Engineer: The target is a recombinase zinc beta ribbon domain-containing protein from Bacillales, possibly just one domain of it.

Target sequence: MNAYSRKVKCSHCNKNMKYKRESGGKYTCSTYDNLGKEHCQRTTVKEEFISSLIMRRYRKEMSDEELRNLVDCIIVEDNLLLEIHFKNNDEPILLKGNFIQF

Starting binder: FDLNSENDPNLFIADKKLSKKDFKELIRILKKLIKSNKNISSLKGEIINLKSKTKIRVVEIEPDKKHLWVFFEIQ

Folding the sequences together gives this model.
């Protein structure tokens, strides 16, 4: 739960995204959540989605603590761009393209 | 993976041309196609015509233990 605390940033305002427990845990742009659409965009990303991308890359199950220790920062621009940067200088995950994860 | 889940699928769309209505329609059509096909890989290359006249081409379908990943292009 909240494995990526203080590591998920909104690309528009560059602030840490706020964690909300709804829908199994998600990050929402704090500027939008606090100040509304005139100050930033409604950027949101599910925690499970981030975790699934990492575990798919490394082909193994990981605990929240393992995921937290591996991740340096995550940059989110709505549903257009997701970057996951790792502490160990492994190649970042740069997600682009159209897909649906069921 | 569980197609009968009440939760919305995760989504990442790079193209802003796909409206919320089109996205919901695309999800519904994909779930129907996946449920009706014994060989899910046969959906690769499928053209889905949405009510808005937007055409979606299924580029790749990748199942794993937890999820089904459907990659697509907006024509």

Every structure and binding outcome here comes from computation, not measurement.

The first step makes the binder loop edits I13->P, D15->S and K16->Q. I13 shares a backbone hydrogen bond with target N79 and rests on target N98, D15 grazes N98, and K16 has no steady contact. Is binding tighter or looser?

Analyst: Looser, by prediction, with no reliable pose. Proline lacks a backbone NH and could upset the pairing with N79, though any of the edits may contribute.

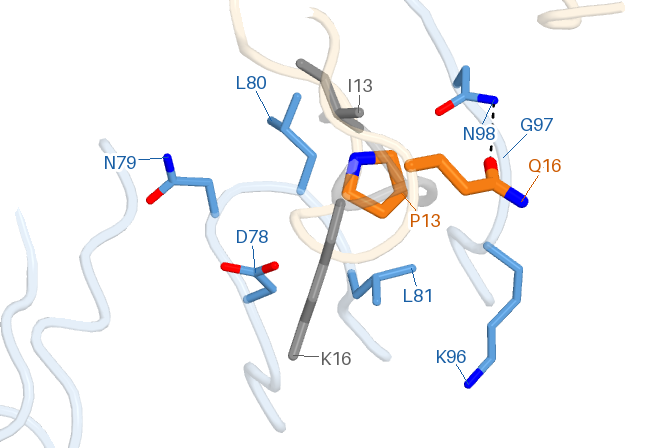
I13->P and K16->Q near target N79, G97 and N98, with old side chains gray, new ones orange and target residues blue. Dashes in these pictures mark polar contacts in a single prediction; the description keeps to bonds found in a majority of the models.

Engineer: From the starting binder again, take D15->H, L26->N and E73->D. D15 and E73 skim target N98, while L26, in the first helix, lies against target I100. What happens to binding?

Analyst: Predicted binding falls sharply, and the pose is uncertain. Polar asparagine is a poor partner for greasy I100, which is a plausible but untested cause.

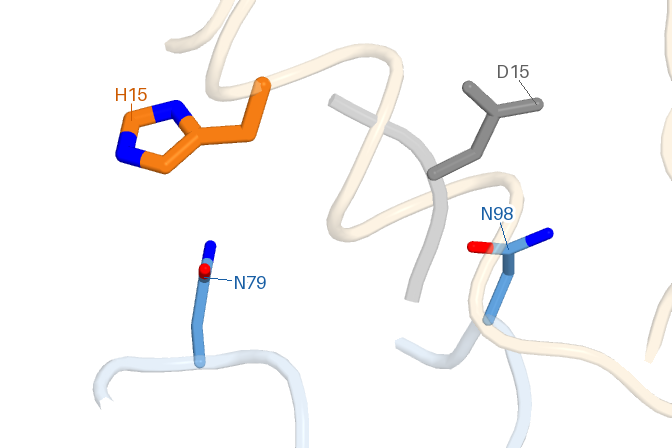
D15->H near target N79 and N98, with the variant laid onto the earlier pose.

Engineer: Should A14->P be avoided? This loop alanine touches target G97, and its backbone hydrogen-bonds to target N98.

Analyst: No, it boosts predicted binding and becomes the current lead. P14 gives up that hydrogen bond but packs against both G97 and N98. Binder N10 gains a hydrogen bond to target E48, and binder F72 gains one to N98. The ring probably stiffens the loop in a shape that fits.

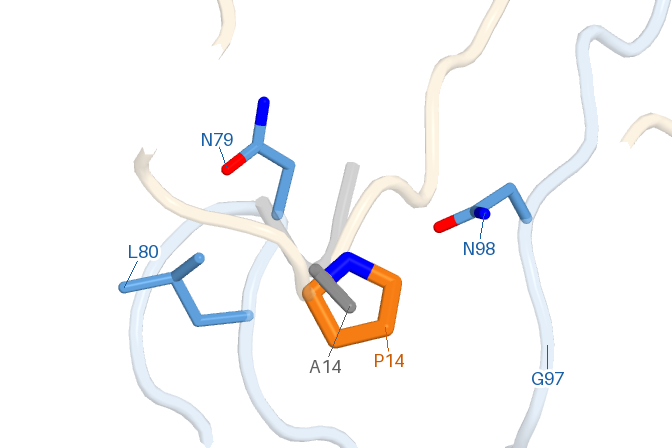
A14->P beside target L80, G97 and N98.

Engineer: Does P9->I disrupt association? P9 is a loop residue resting on target I100 and F102.

Analyst: Yes, modelled association is badly disrupted, leaving no trustworthy pose. Isoleucine is also hydrophobic, so what matters is probably proline's compact shape or its restraint on the backbone.

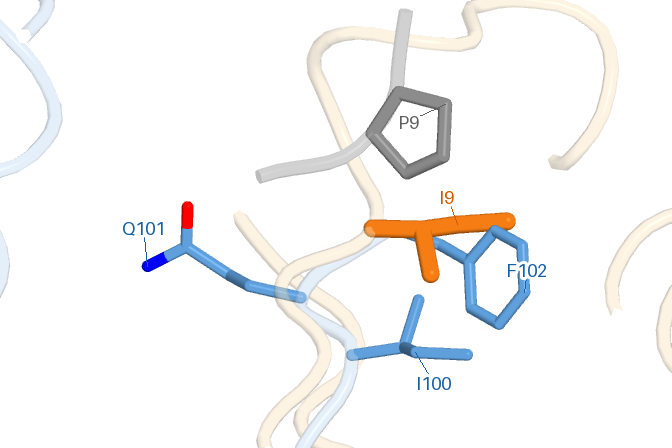
P9->I near target I100, Q101 and F102, with the variant laid onto the earlier pose.

Engineer: Next come L26->M, E62->S and F72->H. L26 touches target I100, and E62 forms a salt bridge with target R56. F72, on the fourth strand, hydrogen-bonds to target N98 through its backbone and covers N98, F99 and I100. Tighter or looser than the current lead?

Analyst: Much looser in the prediction, with no dependable placement. Serine cannot form the salt bridge, and histidine makes a hydrophobic contact more polar, but their effects can't be separated.

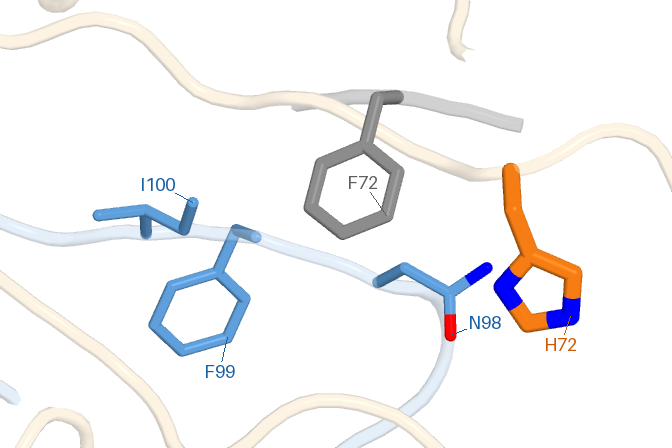
F72->H near target N98, F99 and I100, with the variant laid onto the earlier pose.

Engineer: What happens with I13->N and K66->E? I13 pairs its backbone with target N79, and loop residue K66 makes a salt bridge with target E61.

Analyst: Predicted binding increases, and both edits enter the current lead. N13 keeps the pairing, adds another hydrogen bond to N79 and packs on target N98. E66 loses the bridge and only brushes target F102. An amide among target amides is the likelier source of the gain, though it isn't tested alone.

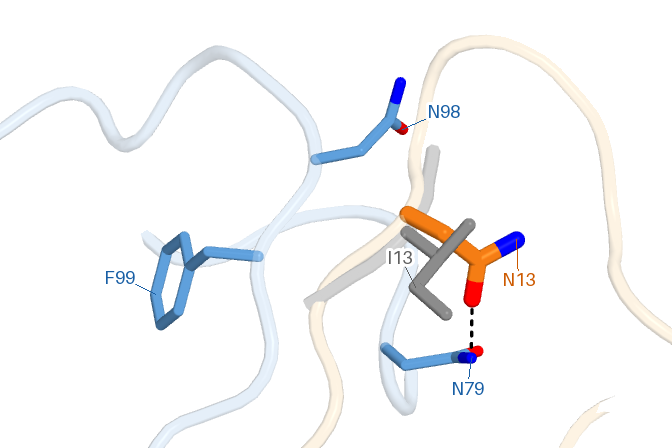
I13->N beside target N79, N98 and F99.

Engineer: Should E46->K be avoided? Binder E46, on the second strand, has no lasting contact with the target.

Analyst: Yes, computed binding drops steeply and the pose becomes unreliable. Contacts don't explain it. Reversing the charge might disturb the binder's own fold or its overall electrostatics.

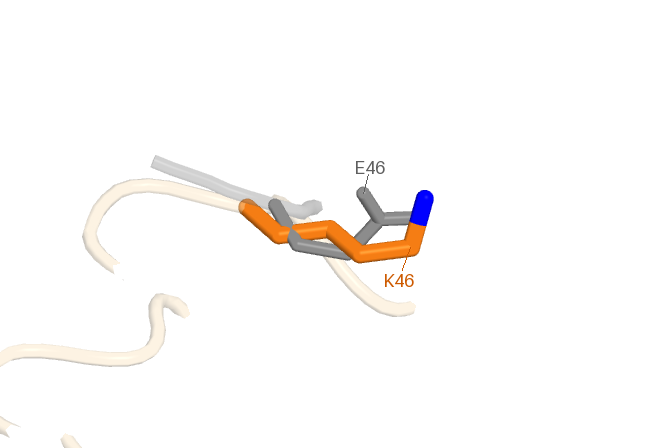
Binder E46->K, with the variant laid onto the earlier pose and no target residue close enough to draw.

Engineer: Do P9->E, P14->I and F72->Y disrupt association? P9 touches target F102, P14 sits against target L80, G97 and N98, and F72 spans target N98 to I100.

Analyst: Yes, severely, in the model, and no clear pose emerges. Both loop prolines go, and a hydroxyl enters a largely hydrophobic contact. Losing P9 could be enough, judging by the earlier edit there.

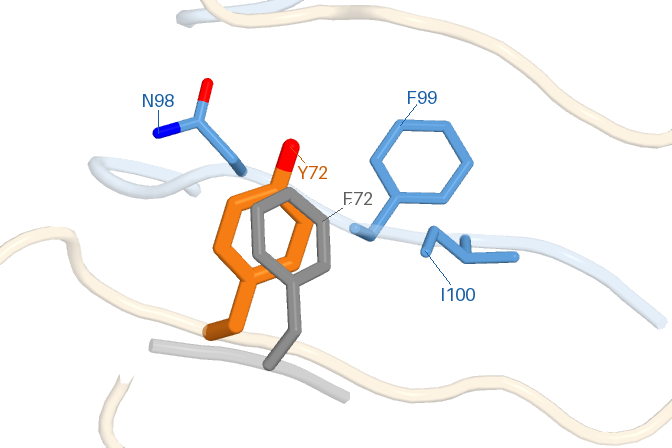
F72->Y beside target N98, F99 and I100.

Engineer: Now N10->M, E66->M and L68->W. N10, on the first strand, rests on target F49 and holds target Q101 by backbone and side-chain hydrogen bonds. E66 brushes target F102, and L68 pairs its backbone with it. Tighter or looser?

Analyst: Far looser, as predicted. Both backbone pairings survive, M10 packs on target K46 and F49, and W68 packs on F102. But the side-chain bond to Q101 disappears, as does one of binder F72's bonds to target N98. Added hydrophobic bulk seems not to replace those polar links.

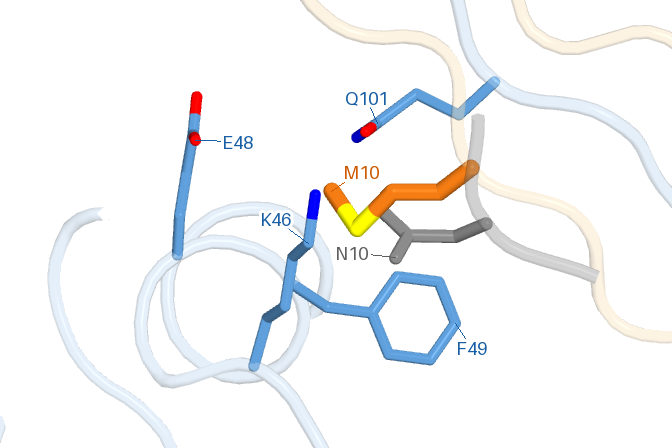
N10->M among target K46, E48, F49 and Q101.

Engineer: What about N10->E with L68->Y? The old residues pair with target Q101 and F102 respectively, and N10 also touches target F49.

Analyst: Expected binding decreases greatly, with no credible pose. Glutamate is longer than asparagine and cannot donate a side-chain hydrogen bond, so it may suit Q101 poorly. The tyrosine could also be responsible.

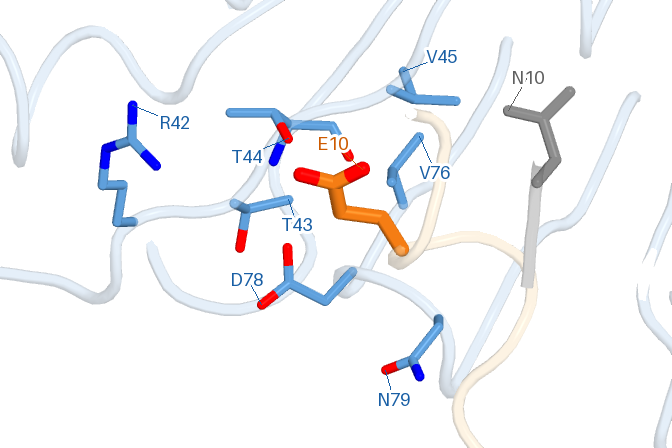
N10->E, with the variant laid onto the earlier pose and target T44, V45, D78 and N79 among the residues drawn.

Engineer: Should N10->Y, D15->H and F72->Y be avoided? N10 holds target Q101, D15 now hydrogen-bonds to target N98, and F72 covers target N98 to I100.

Analyst: As a set, yes. Predicted binding plunges, and the placement is uncertain. Larger rings at 10 and 15 may spoil short polar contacts, but none of these edits is isolated.

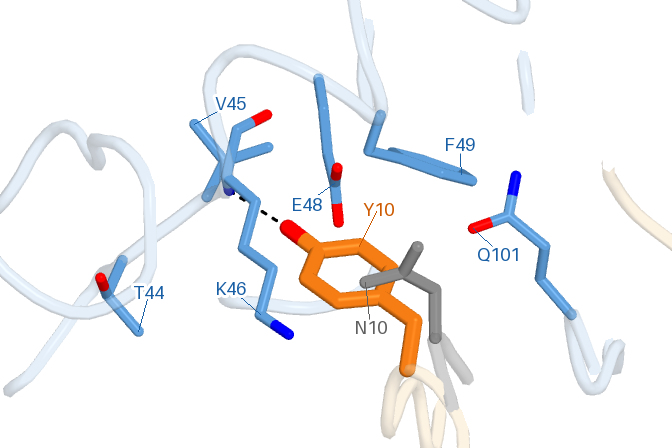
N10->Y near target K46, E48, F49 and Q101.

Engineer: Does N13->F disrupt association? N13 bonds to target N79 through both backbone and side chain, and touches target N98.

Analyst: Yes, predicted association is strongly disrupted. F13 still touches N98 but loses both bonds to N79, and binder D15 loses its bond to N98. Isoleucine keeps the backbone pairing here, so the large ring probably pushes the loop out of position.

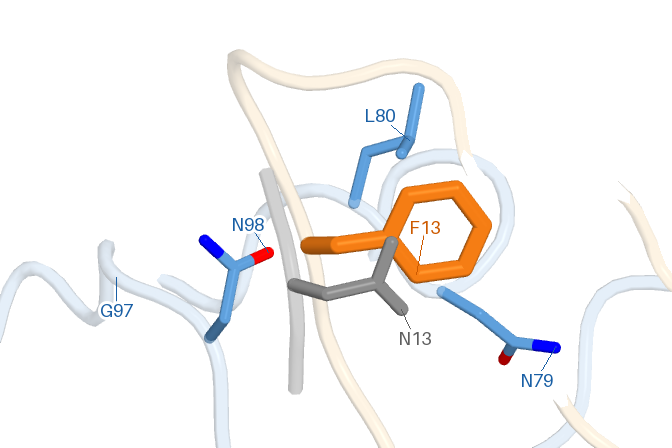
N13->F near target N79, L80, G97 and N98.

Engineer: Take F71->M and F72->L, on the fourth strand. Both phenylalanines lie against target F99, and F72 also reaches target N98 and I100. Tighter or looser?

Analyst: Much looser by computation, without a convincing pose. Both replacements are hydrophobic, which suggests that at least one of these sites needs a broad, flat ring.

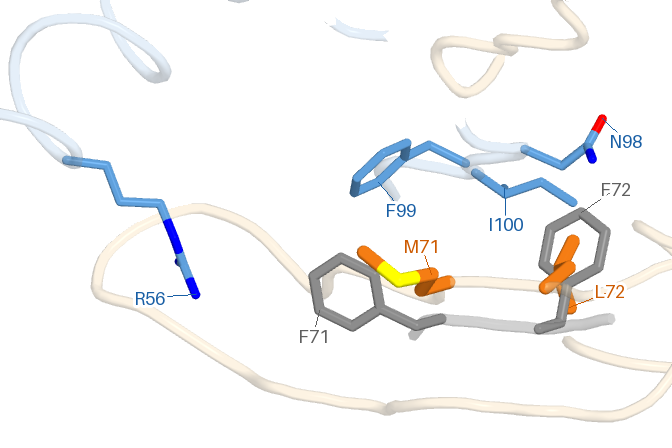
F71->M and F72->L near target R56, N98, F99 and I100.

Engineer: What do D8->E and P63->I do? Loop residue D8 hydrogen-bonds through its backbone to target K46. P63, on the third strand, makes no regular contact.

Analyst: Predicted binding stays about the same, so neither is carried forward. E8 keeps the bond, as expected of a backbone contact, and I63 stays clear of the target. Binder N10 and L68 pick up packing on target Q101 and F102, to no evident benefit.

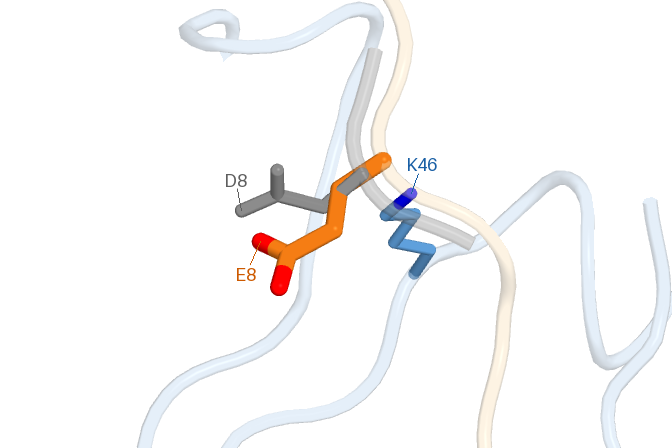
D8->E beside target K46.

Engineer: Should F71->L alone be avoided? F71's target partner is F99.

Analyst: Yes, modelled binding drops heavily. L71 still touches F99, so the contacts alone don't explain the loss. Together with the methionine variant, it suggests that aromatic shape matters, either against F99 or in supporting the binder's strand.

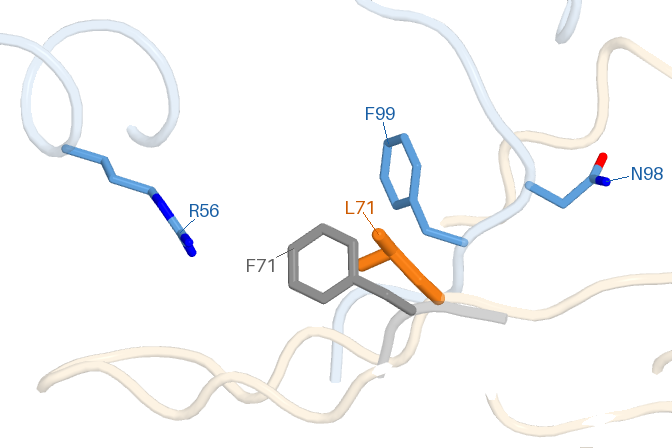
F71->L near target R56, N98 and F99.

Engineer: Do F1->Y, F12->R and D15->N disrupt association? F1 grazes target F102, and D15 bonds to target N98. F12, on the first strand, nestles among target N79, L80, L81, L95, K96 and F99, pairing its backbone with F99.

Analyst: Yes, the predicted disruption is large. Y1 changes little, and N15 keeps an N98 bond while adding one to target G97. R12, however, only skims target D78 and N79, and binder N13 loses its backbone pairing with N79. Putting a charge into a hydrophobic pocket is the likeliest cause.

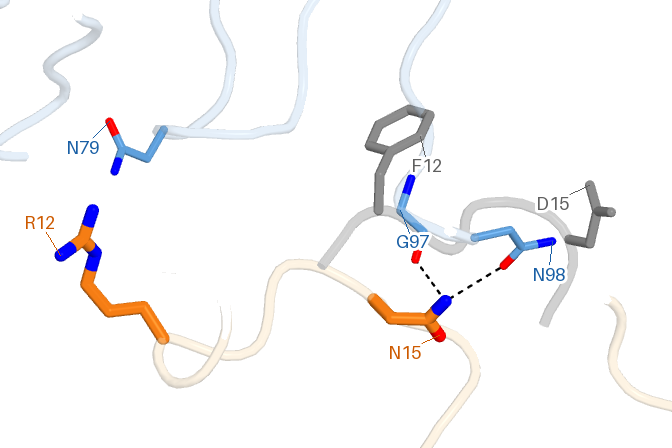
F12->R and D15->N near target N79, G97 and N98, with the old binder laid onto the new pose.

Engineer: Next are P14->A and L68->K. P14 packs against target L80, G97 and N98, and L68 pairs with target F102. Tighter or looser?

Analyst: Far looser, the prediction says. K68 keeps the pairing, but A14 makes only glancing contact with L80 and N98. Binder L3, D8 and F12 also lose contacts. This fits proline's earlier advantage over alanine, though a charge beside F102 may add to the loss.

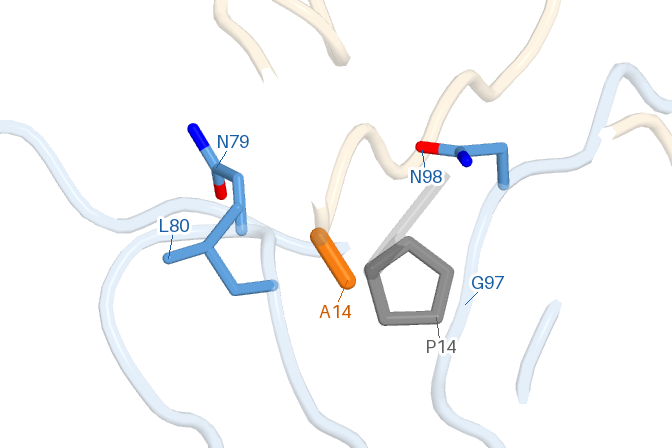
P14->A near target L80, G97 and N98.

Engineer: What happens with D8->E, N39->S and E66->K? D8's backbone bonds to target K46, loop residue N39 has no steady contact, and E66 brushes target F102.

Analyst: Predicted binding increases, and all three join the current lead. E8 keeps its bond, S39 stays off the interface, K66 restores the salt bridge with target E61, and binder L68 packs on F102. The bridge is a plausible cause, since D8->E appears in a neutral step, but it isn't isolated.

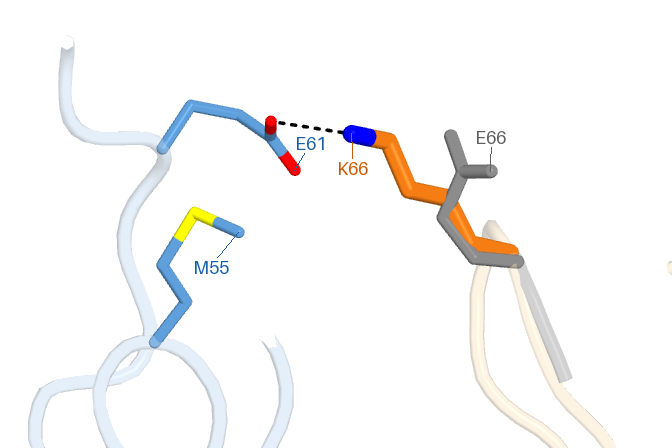
E66->K near target M55 and E61.

Engineer: Which design is best overall?

Analyst: This last lead, which carries D8->E, I13->N, A14->P and N39->S, with K66 back as it began. It is predicted to bind far better than the starting binder, with a confidently modelled interface.

Final binder: FDLNSENEPNLFNPDKKLSKKDFKELIRILKKLIKSNKSISSLKGEIINLKSKTKIRVVEIEPDKKHLWVFFEIQ

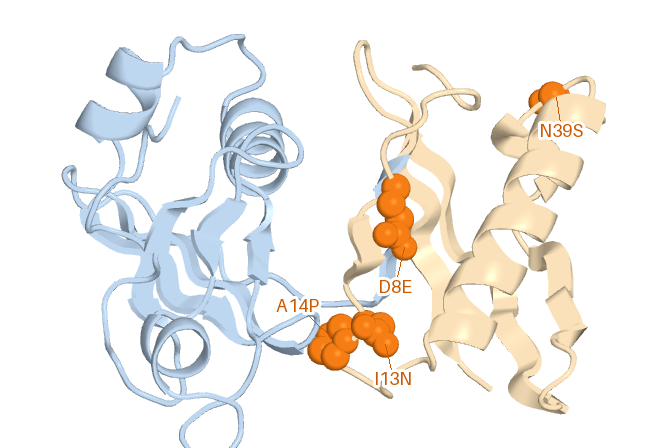
The whole final complex, with the target pale blue, the binder pale orange and side chains that differ from the start as orange spheres.

Engineer: What does this target want from a binder?

Analyst: The predictions favor clasping the target's last strand, N98 to F102, between binder strands, with backbone pairing from positions 10 and 12 on one side and 68, 70 and 72 on the other. They favor phenylalanine at binder 12, 71 and 72 around target F99, with W69 against target L53 and R56, and hydrophobic helix residues F23, L26 and L30 covering target I100 and F102.

At the edges, the favored binder residues are prolines at 9 and 14 and short polar side chains at 10, 13 and 15, facing target Q101, N79 and N98. Binder E62 and K66 complement target R56 and E61, although the K66 bridge appears dispensable.

The clearest things to avoid, from single edits to the binder, are isoleucine at 9, phenylalanine at 13, leucine at 71 and lysine at 46, even though that site lies off the interface. Charge at 12 and replacements at 10, 68 or 72 also look unfavorable, but that evidence comes only from combined edits.